# Shaping a minibinder against a blue copper domain

A methionine sits in a loop of our target, just after a histidine, offering a flexible, greasy side chain to an approaching protein. The target is a blue (type 1) copper domain-containing protein from an unclassified Mesorhizobium, possibly just one domain of it.

Here is the target: MSNTVTVEIRNFAFHPARAEINPGDKVIWRNHDHMGHSALRQREPLFDTGVLLSGESSLPITFDAESDNEGFEYFCEPHPQMKGTVVSKSDK

And here is our starting binder, 74 residues long: MNARPLVYLREEIRGKVLHYFLFEFDNGEFWLLEYSEDRDVAKFGEIPREEARRFLEFPEPELEVFVDYRYLLQ

Structure prediction before any mutation:
Amino acid sequence: MSNTVTVEIRNFAFHPARAEINPGDKVIWRNHDHMGHSALRQREPLFDTGVLLSGESSLPITFDAESDNEGFEYFCEPHPQMKGTVVSKSDK
Amino acid sequence: MNARPLVYLREEIRGKVLHYFLFEFDNGEFWLLEYSEDRDVAKFGEIPREEARRFLEFPEPELEVFVDYRYLLQ
Repeated sequence: MSNTVTVEIRNFAFHPARAEINPGDKVIWRNHDHMGHSALRQREPLFDTGVLLSGESSLPITFDAESDNEGFEYFCEPHPQMKGTVVSKSDK
Repeated sequence: MNARPLVYLREEIRGKVLHYFLFEFDNGEFWLLEYSEDRDVAKFGEIPREEARRFLEFPEPELEVFVDYRYLLQ
């Protein structure tokens, strides 16, 4: 059974900034700020939540592939200085 | 109850446009209208004063200010 991990967007930052999941897990981003934010990755695996208005959550995004220790980096498109990482690794 | 517009902010990223209208109500509350053009979705709600001040100081490429907010800070 896969798990769903929520990344909270607050004060122009992703929490956790480094989300650790297992392959097959889903991630949801939830925006608590009163300004639009997104999670966008422009390299494989590609994903884009679109801009989330205040109080909105993204659709779940499934991560089937494993990452290396550097993870799948992403950023907030309206605010490119806001960066996060999804680390997808099998846990034994 | 009356509202005074304070700030309008327009952001456009890859052709998708977001509008933010900040209002001050005469009871001292701040309310923000967020409008997403491409989704045709609007959200309107009260925000804390500290968040409202952020709009006046936020470095955005297309920020427009309807009112000189400096006199409001006295």

However believable they look, all these structures and binding effects are computed, and none is measured.

That methionine is Met35, and the binder meets it with Tyr20, Phe55 and Phe58. Binder strands also reach the target's Leu53, Ser54 and Glu77. We compare each design with the best design so far, keeping only improvements.

## Met1Gln + Lys43Glu

Predicted affinity after Met1Gln + Lys43Glu is reduced. Position 1 holds no lasting contact either way. Lys43, on the fourth strand, lies against the target's Leu53, Ser54 and Glu56, and glutamate gives up all three. Repulsion from Glu56 is plausible, though the replacements are not separated.

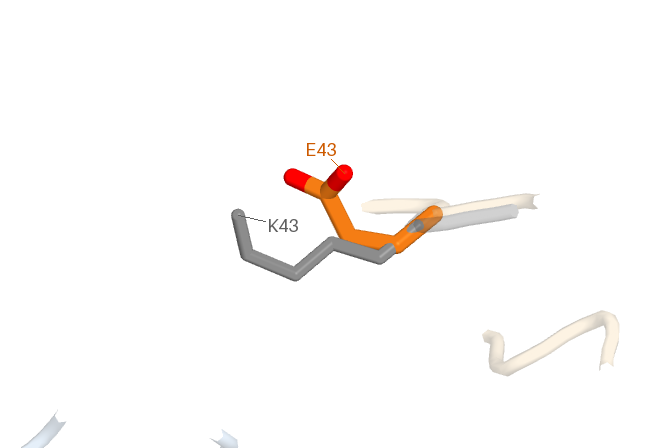
Lys43Glu, with the old side chain gray and the new orange; target residues, blue elsewhere, are too distant to appear. Dashes in these pictures mark polar contacts in a single prediction; the discussion ignores those that don't recur across predictions.

## Tyr20Lys + Glu34Asp

Carrying Tyr20Lys + Glu34Asp, the binder is predicted to bind far less readily, with no reliable placement. Before, Tyr20 covers the target's Met35 and hydrogen-bonds to the Gly36 backbone, while Glu34 bonds to Ser54. Losing the ring or shortening the acid could each be responsible.

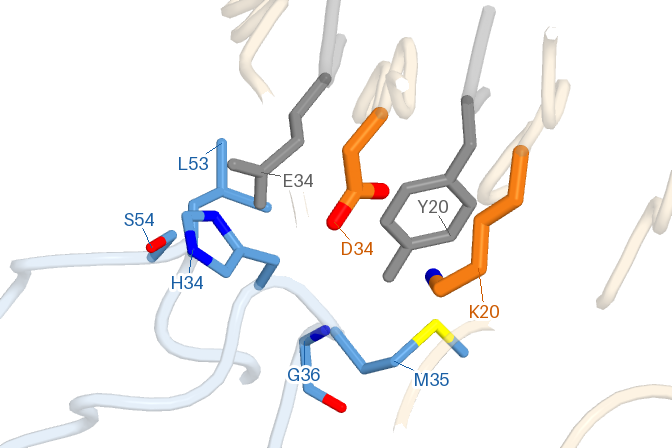
Tyr20Lys + Glu34Asp beside target His34, Met35, Gly36 and Ser54.

## Glu34Tyr

With Glu34Tyr in place, modelled binding falls. On the third strand, tyrosine rests against the target's Leu53 but loses the hydrogen bonds to Ser54's backbone and side chain. Nonpolar contact seems a poor trade for them.

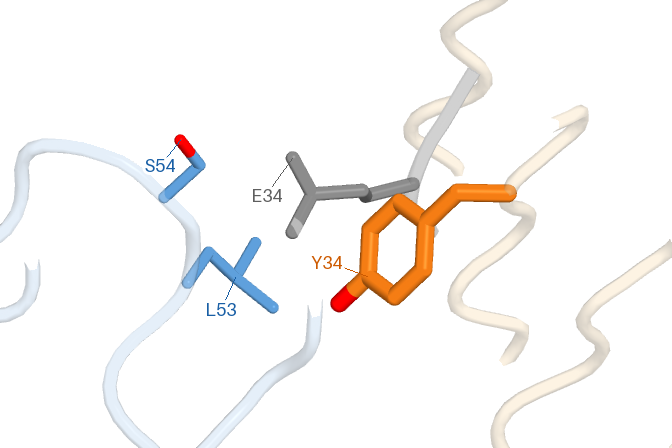
Glu34Tyr beside target Leu53 and Ser54.

## Glu46Pro + Glu57Arg

Given Glu46Pro + Glu57Arg, the binder will likely bind better, by prediction. Glu46 only grazes the target's His34, and neither new residue holds a contact. Elsewhere, binder Lys43 trades its Leu53 and Glu56 contacts for a bond to the Ser54 backbone, and binder Glu11 reaches His79. Shedding negative charge may suit this partly acidic site. We keep both.

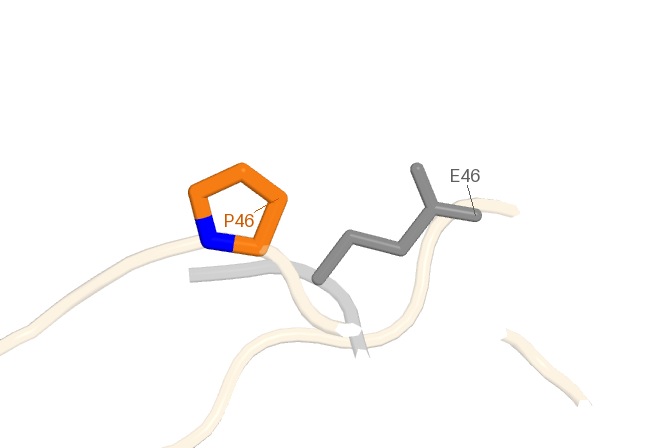
Glu46Pro, with no target residue near enough to draw.

## Lys43Arg + Ile47Tyr

Variant Lys43Arg + Ile47Tyr is computed to be a severely compromised binder, and its position becomes uncertain. Lys43 had bonded to the target's Ser54 backbone, and Ile47, in a loop, had leaned on His34. Both replacements add bulk, so either might crowd the interface.

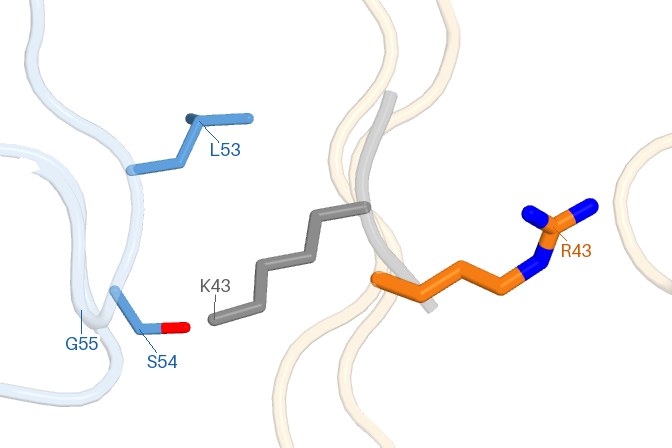
Lys43Arg, overlaid on the earlier pose, near target Leu53, Ser54 and Gly55.

## Glu51Ile

Predicted affinity after Glu51Ile is reduced. Both side chains touch the target's His34 from the binder's helix, so the contacts don't explain it. Perhaps a polar partner suits histidine better.

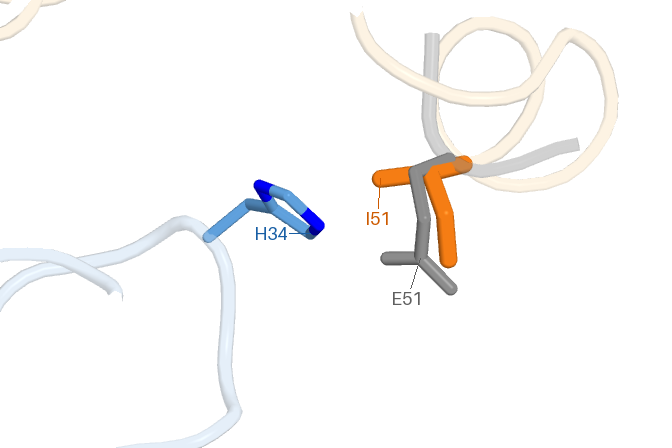
Glu51Ile beside target His34.

## Ile13Ser + Glu34Tyr

With Ile13Ser + Glu34Tyr, the binder is expected to bind far less readily, and no dependable complex emerges. Serine removes the nonpolar bulk that lay against the target's Glu77 and Pro78. Tyrosine, already unfavorable alone, again replaces a partner of Ser54. The two costs may add up.

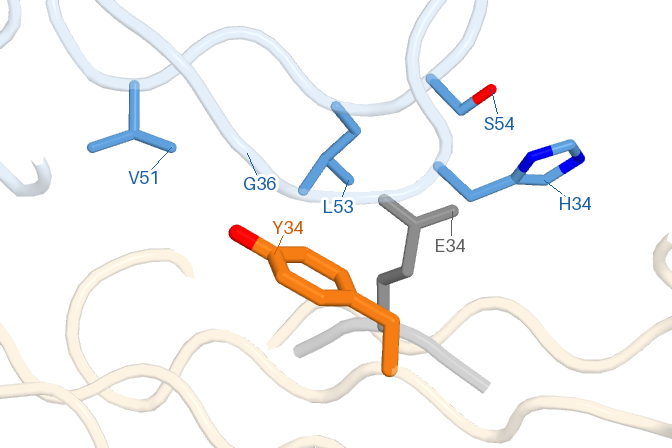
Glu34Tyr near target His34, Leu53 and Ser54.

## Arg39Met + Ala42Glu

With Arg39Met + Ala42Glu in place, predicted binding falls sharply and the docking becomes unreliable. Arg39, in a loop, had bonded to the target's Val51 backbone and formed a salt bridge with Glu56, which methionine cannot do. Ala42 had no contact, but glutamate could disturb its strand. Either may be at fault.

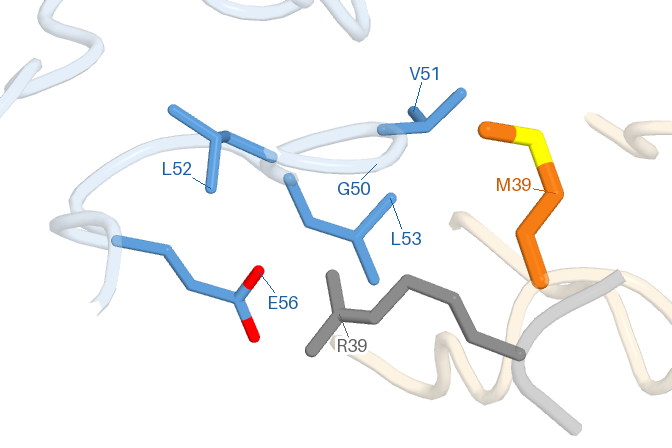
Arg39Met, overlaid on the earlier pose, near target Val51, Leu53 and Glu56.

## Arg39Lys + Pro46Arg

Given Arg39Lys + Pro46Arg, the binder is expected to bind far worse. Yet lysine preserves both of arginine's interactions, position 46 stays out of contact, and binder Glu34 merely loses touch with the target's Leu53. Proline may have been shaping the backbone, but the contacts leave this drop unexplained.

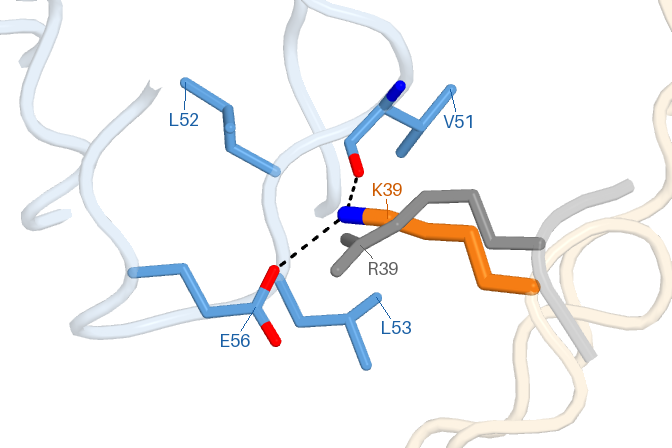
Arg39Lys beside target Val51, Leu53 and Glu56.

## Pro59Asn

Variant Pro59Asn behaves, in the model, as a greatly improved binder. Proline makes no lasting contact, whereas asparagine hydrogen-bonds to the target's His79, which binder Glu11 releases. Binder Glu34 also gains the Gly36 backbone, and Ser36 reaches Leu53. Removing a helical proline may let the whole face settle. We carry this forward.

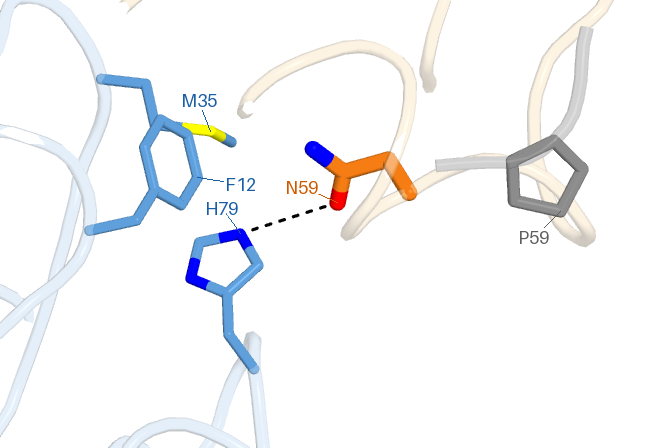
Pro59Asn, old binder overlaid on the new pose, near target Phe12, Met35 and His79.

## Ile47Tyr

Predicted affinity after Ile47Tyr is greatly reduced, and the binder finds no convincing seat. This time the replacement stands alone, so it suffices to do the damage. Where isoleucine fits against the target's His34, an aromatic ring is probably too large.

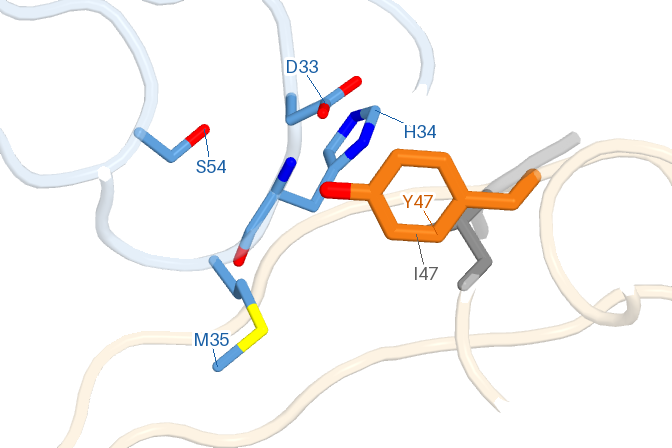
Ile47Tyr, overlaid on the earlier pose, near target Asp33, His34 and Met35.

## Gly45Ser + Glu62Arg

Bearing Gly45Ser + Glu62Arg, the binder is predicted to bind far less readily. Neither old residue holds a contact. Serine now brushes the target's His34, arginine brushes Pro78 and His79, and binder Glu51 leaves Phe12. Such small changes hardly explain the loss.

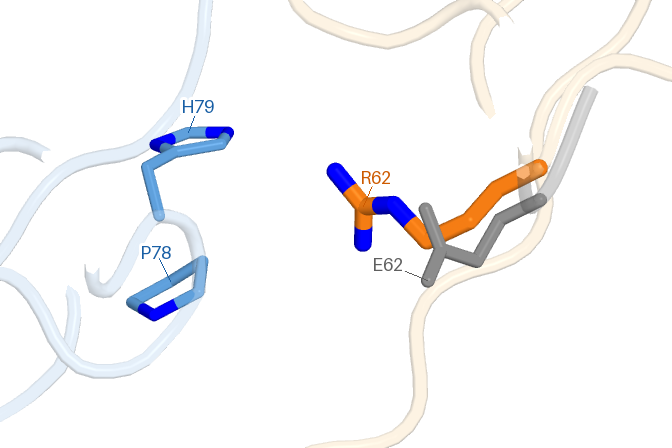
Glu62Arg beside target Pro78 and His79.

## Gly45Ser + Ala52Leu

With Gly45Ser + Ala52Leu in place, computed binding falls. Serine gains a hydrogen bond to the target's His34, and position 52 stays out of contact. However, binder Glu34 loses Gly36, and Ser36 loses Leu53. Both designs with Ser45 suffer, hinting that this strand needs glycine's compactness or flexibility.

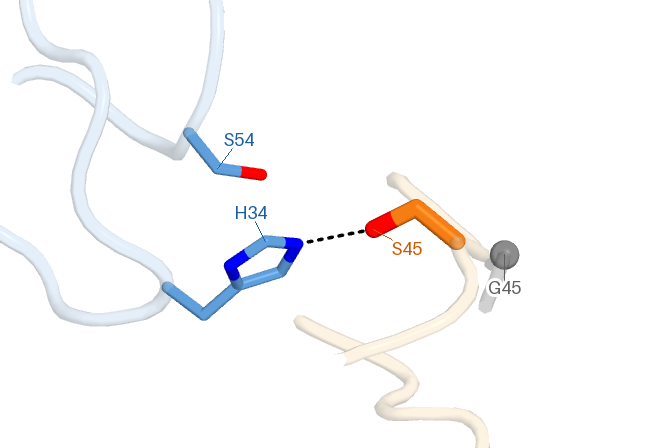
Gly45Ser, old binder overlaid on the new pose, near target His34 and Ser54.

## Arg39Ile + Arg54Ser

Given Arg39Ile + Arg54Ser, the binder is expected to bind about the same. Isoleucine abandons the target's Val51, Leu53 and Glu56, and binder Glu34 loses its bonds to target backbone. Ser54 in the binder still reaches Asn11 and Phe12, as arginine did. The Glu56 salt bridge looks dispensable here, unless the serine compensates.

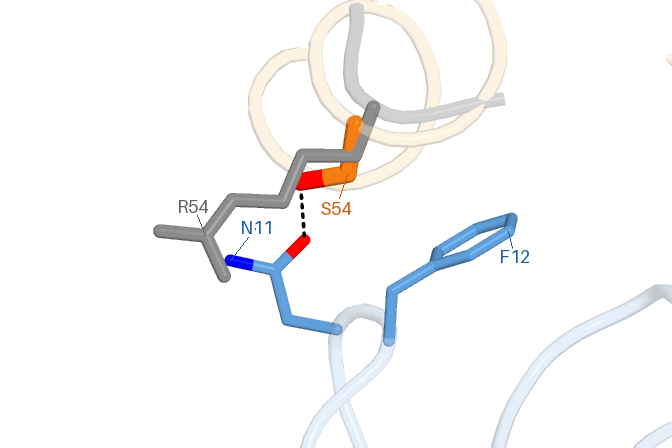
Arg54Ser beside target Asn11 and Phe12.

## Glu34Lys

Variant Glu34Lys is modelled as a severely compromised binder. Glutamate bonds to the target's Gly36 and Ser54 backbone; lysine bonds to the His34 backbone instead. The binder shifts, pulling Ile13 off Glu77 and Pro78 and breaking Arg14's salt bridge with Asp48. Lysine cannot accept hydrogen bonds as a carboxylate does, which probably unseats the sheet.

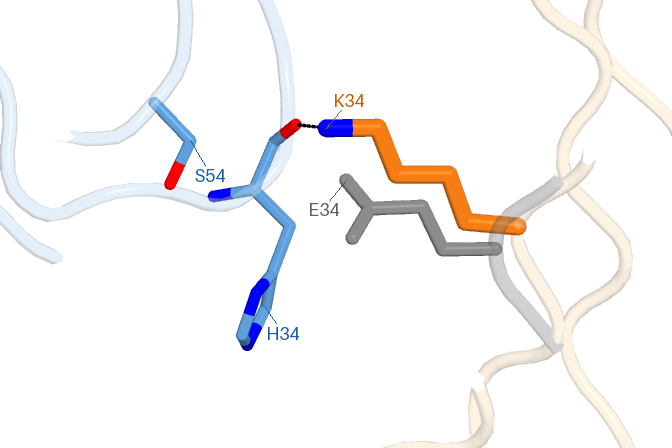
Glu34Lys, old binder overlaid on the new pose, near target His34 and Ser54.

## Ile13Met + Arg14Asn

Predicted affinity after Ile13Met + Arg14Asn is essentially unchanged. Methionine keeps isoleucine's contacts and extends to the target's Gly36, His37 and Ser38. Asparagine exchanges salt bridges to Asp48 and Glu77 for hydrogen bonds, the latter through its backbone. Broader packing may offset the lost charge.

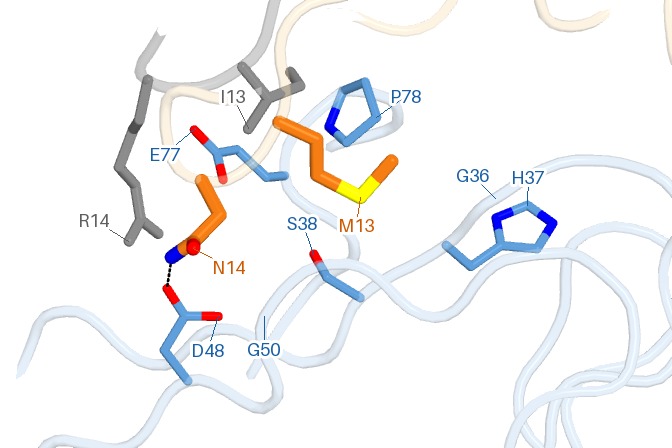
Ile13Met + Arg14Asn among target His37, Asp48, Glu77 and Pro78.

## Asn2Arg + Ala52Leu

With Asn2Arg + Ala52Leu, the binder is predicted to bind more readily. Neither position holds a target contact, before or after. Binder Glu34 gains Met35, Val41 and Lys43 gain Leu53, and Arg39 releases the Val51 backbone. The benefit seems indirect, perhaps through charge or helix packing. We keep both.

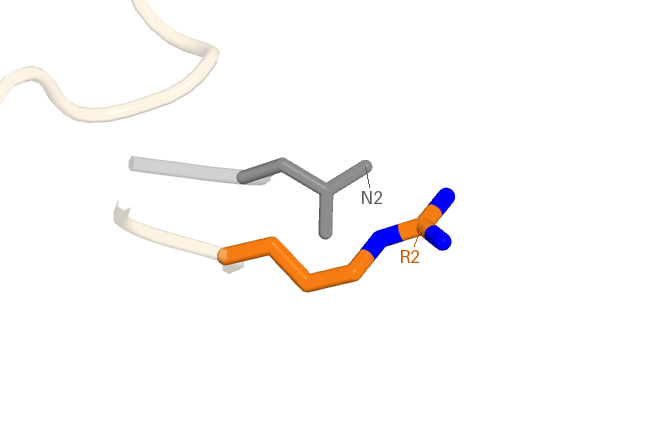
Asn2Arg, with no target residue near enough to draw.

## Leu6Ile + Glu64Lys

With Leu6Ile + Glu64Lys in place, predicted binding falls sharply, leaving no trustworthy arrangement. Neither the strand leucine nor the loop glutamate had a lasting target contact, so the interface offers no explanation. The binder's own fold may be disturbed.

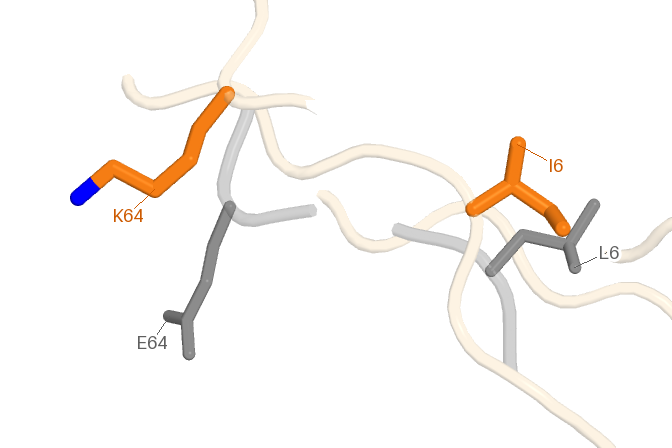
Leu6Ile + Glu64Lys, with no target residue near enough to draw.

## What this target wants

The best design overall carries Asn2Arg + Glu46Pro + Ala52Leu + Glu57Arg + Pro59Asn, and is predicted to bind far better than the start, with a confidently modelled interface.

Its sequence: MRARPLVYLREEIRGKVLHYFLFEFDNGEFWLLEYSEDRDVAKFGPIPREELRRFLRFNEPELEVFVDYRYLLQ

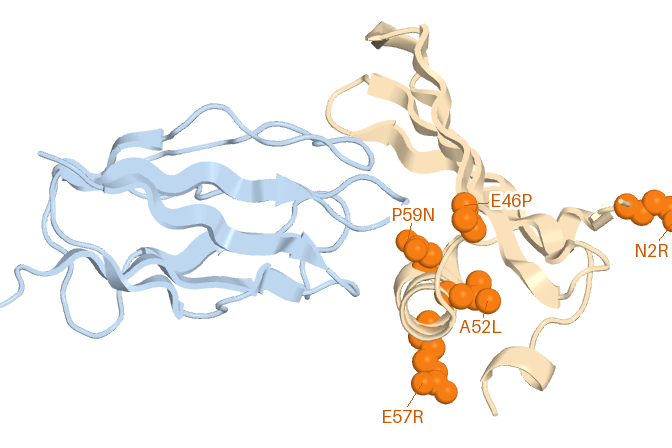
The final complex, target pale blue and binder pale orange, with changed side chains as orange spheres.

The predictions favor aromatic cover for the target's Met35 and Phe12, supplied by binder Tyr20, Phe55 and Phe58, although none is tested alone. They favor glutamate at 34, bonding to the target's Gly36 and Ser54 backbone, and Ile47 and Glu51 near His34. Asparagine is strongly preferred to proline at 59, where it finally rests against Met35.

Toward the edges, the models suggest a sizeable nonpolar residue at 13 for the target's Pro78, a polar partner at 14 for Asp48 and Glu77, and lysine at 43 beside Ser54. Individual salt bridges appear negotiable.

They argue against tyrosine or lysine at 34, tyrosine at 47 and isoleucine at 51, and, more tentatively, against disturbing Gly45 or Pro46. Above all, they favor preserving how the binder sits against these loops, which even residues outside the interface seem to influence.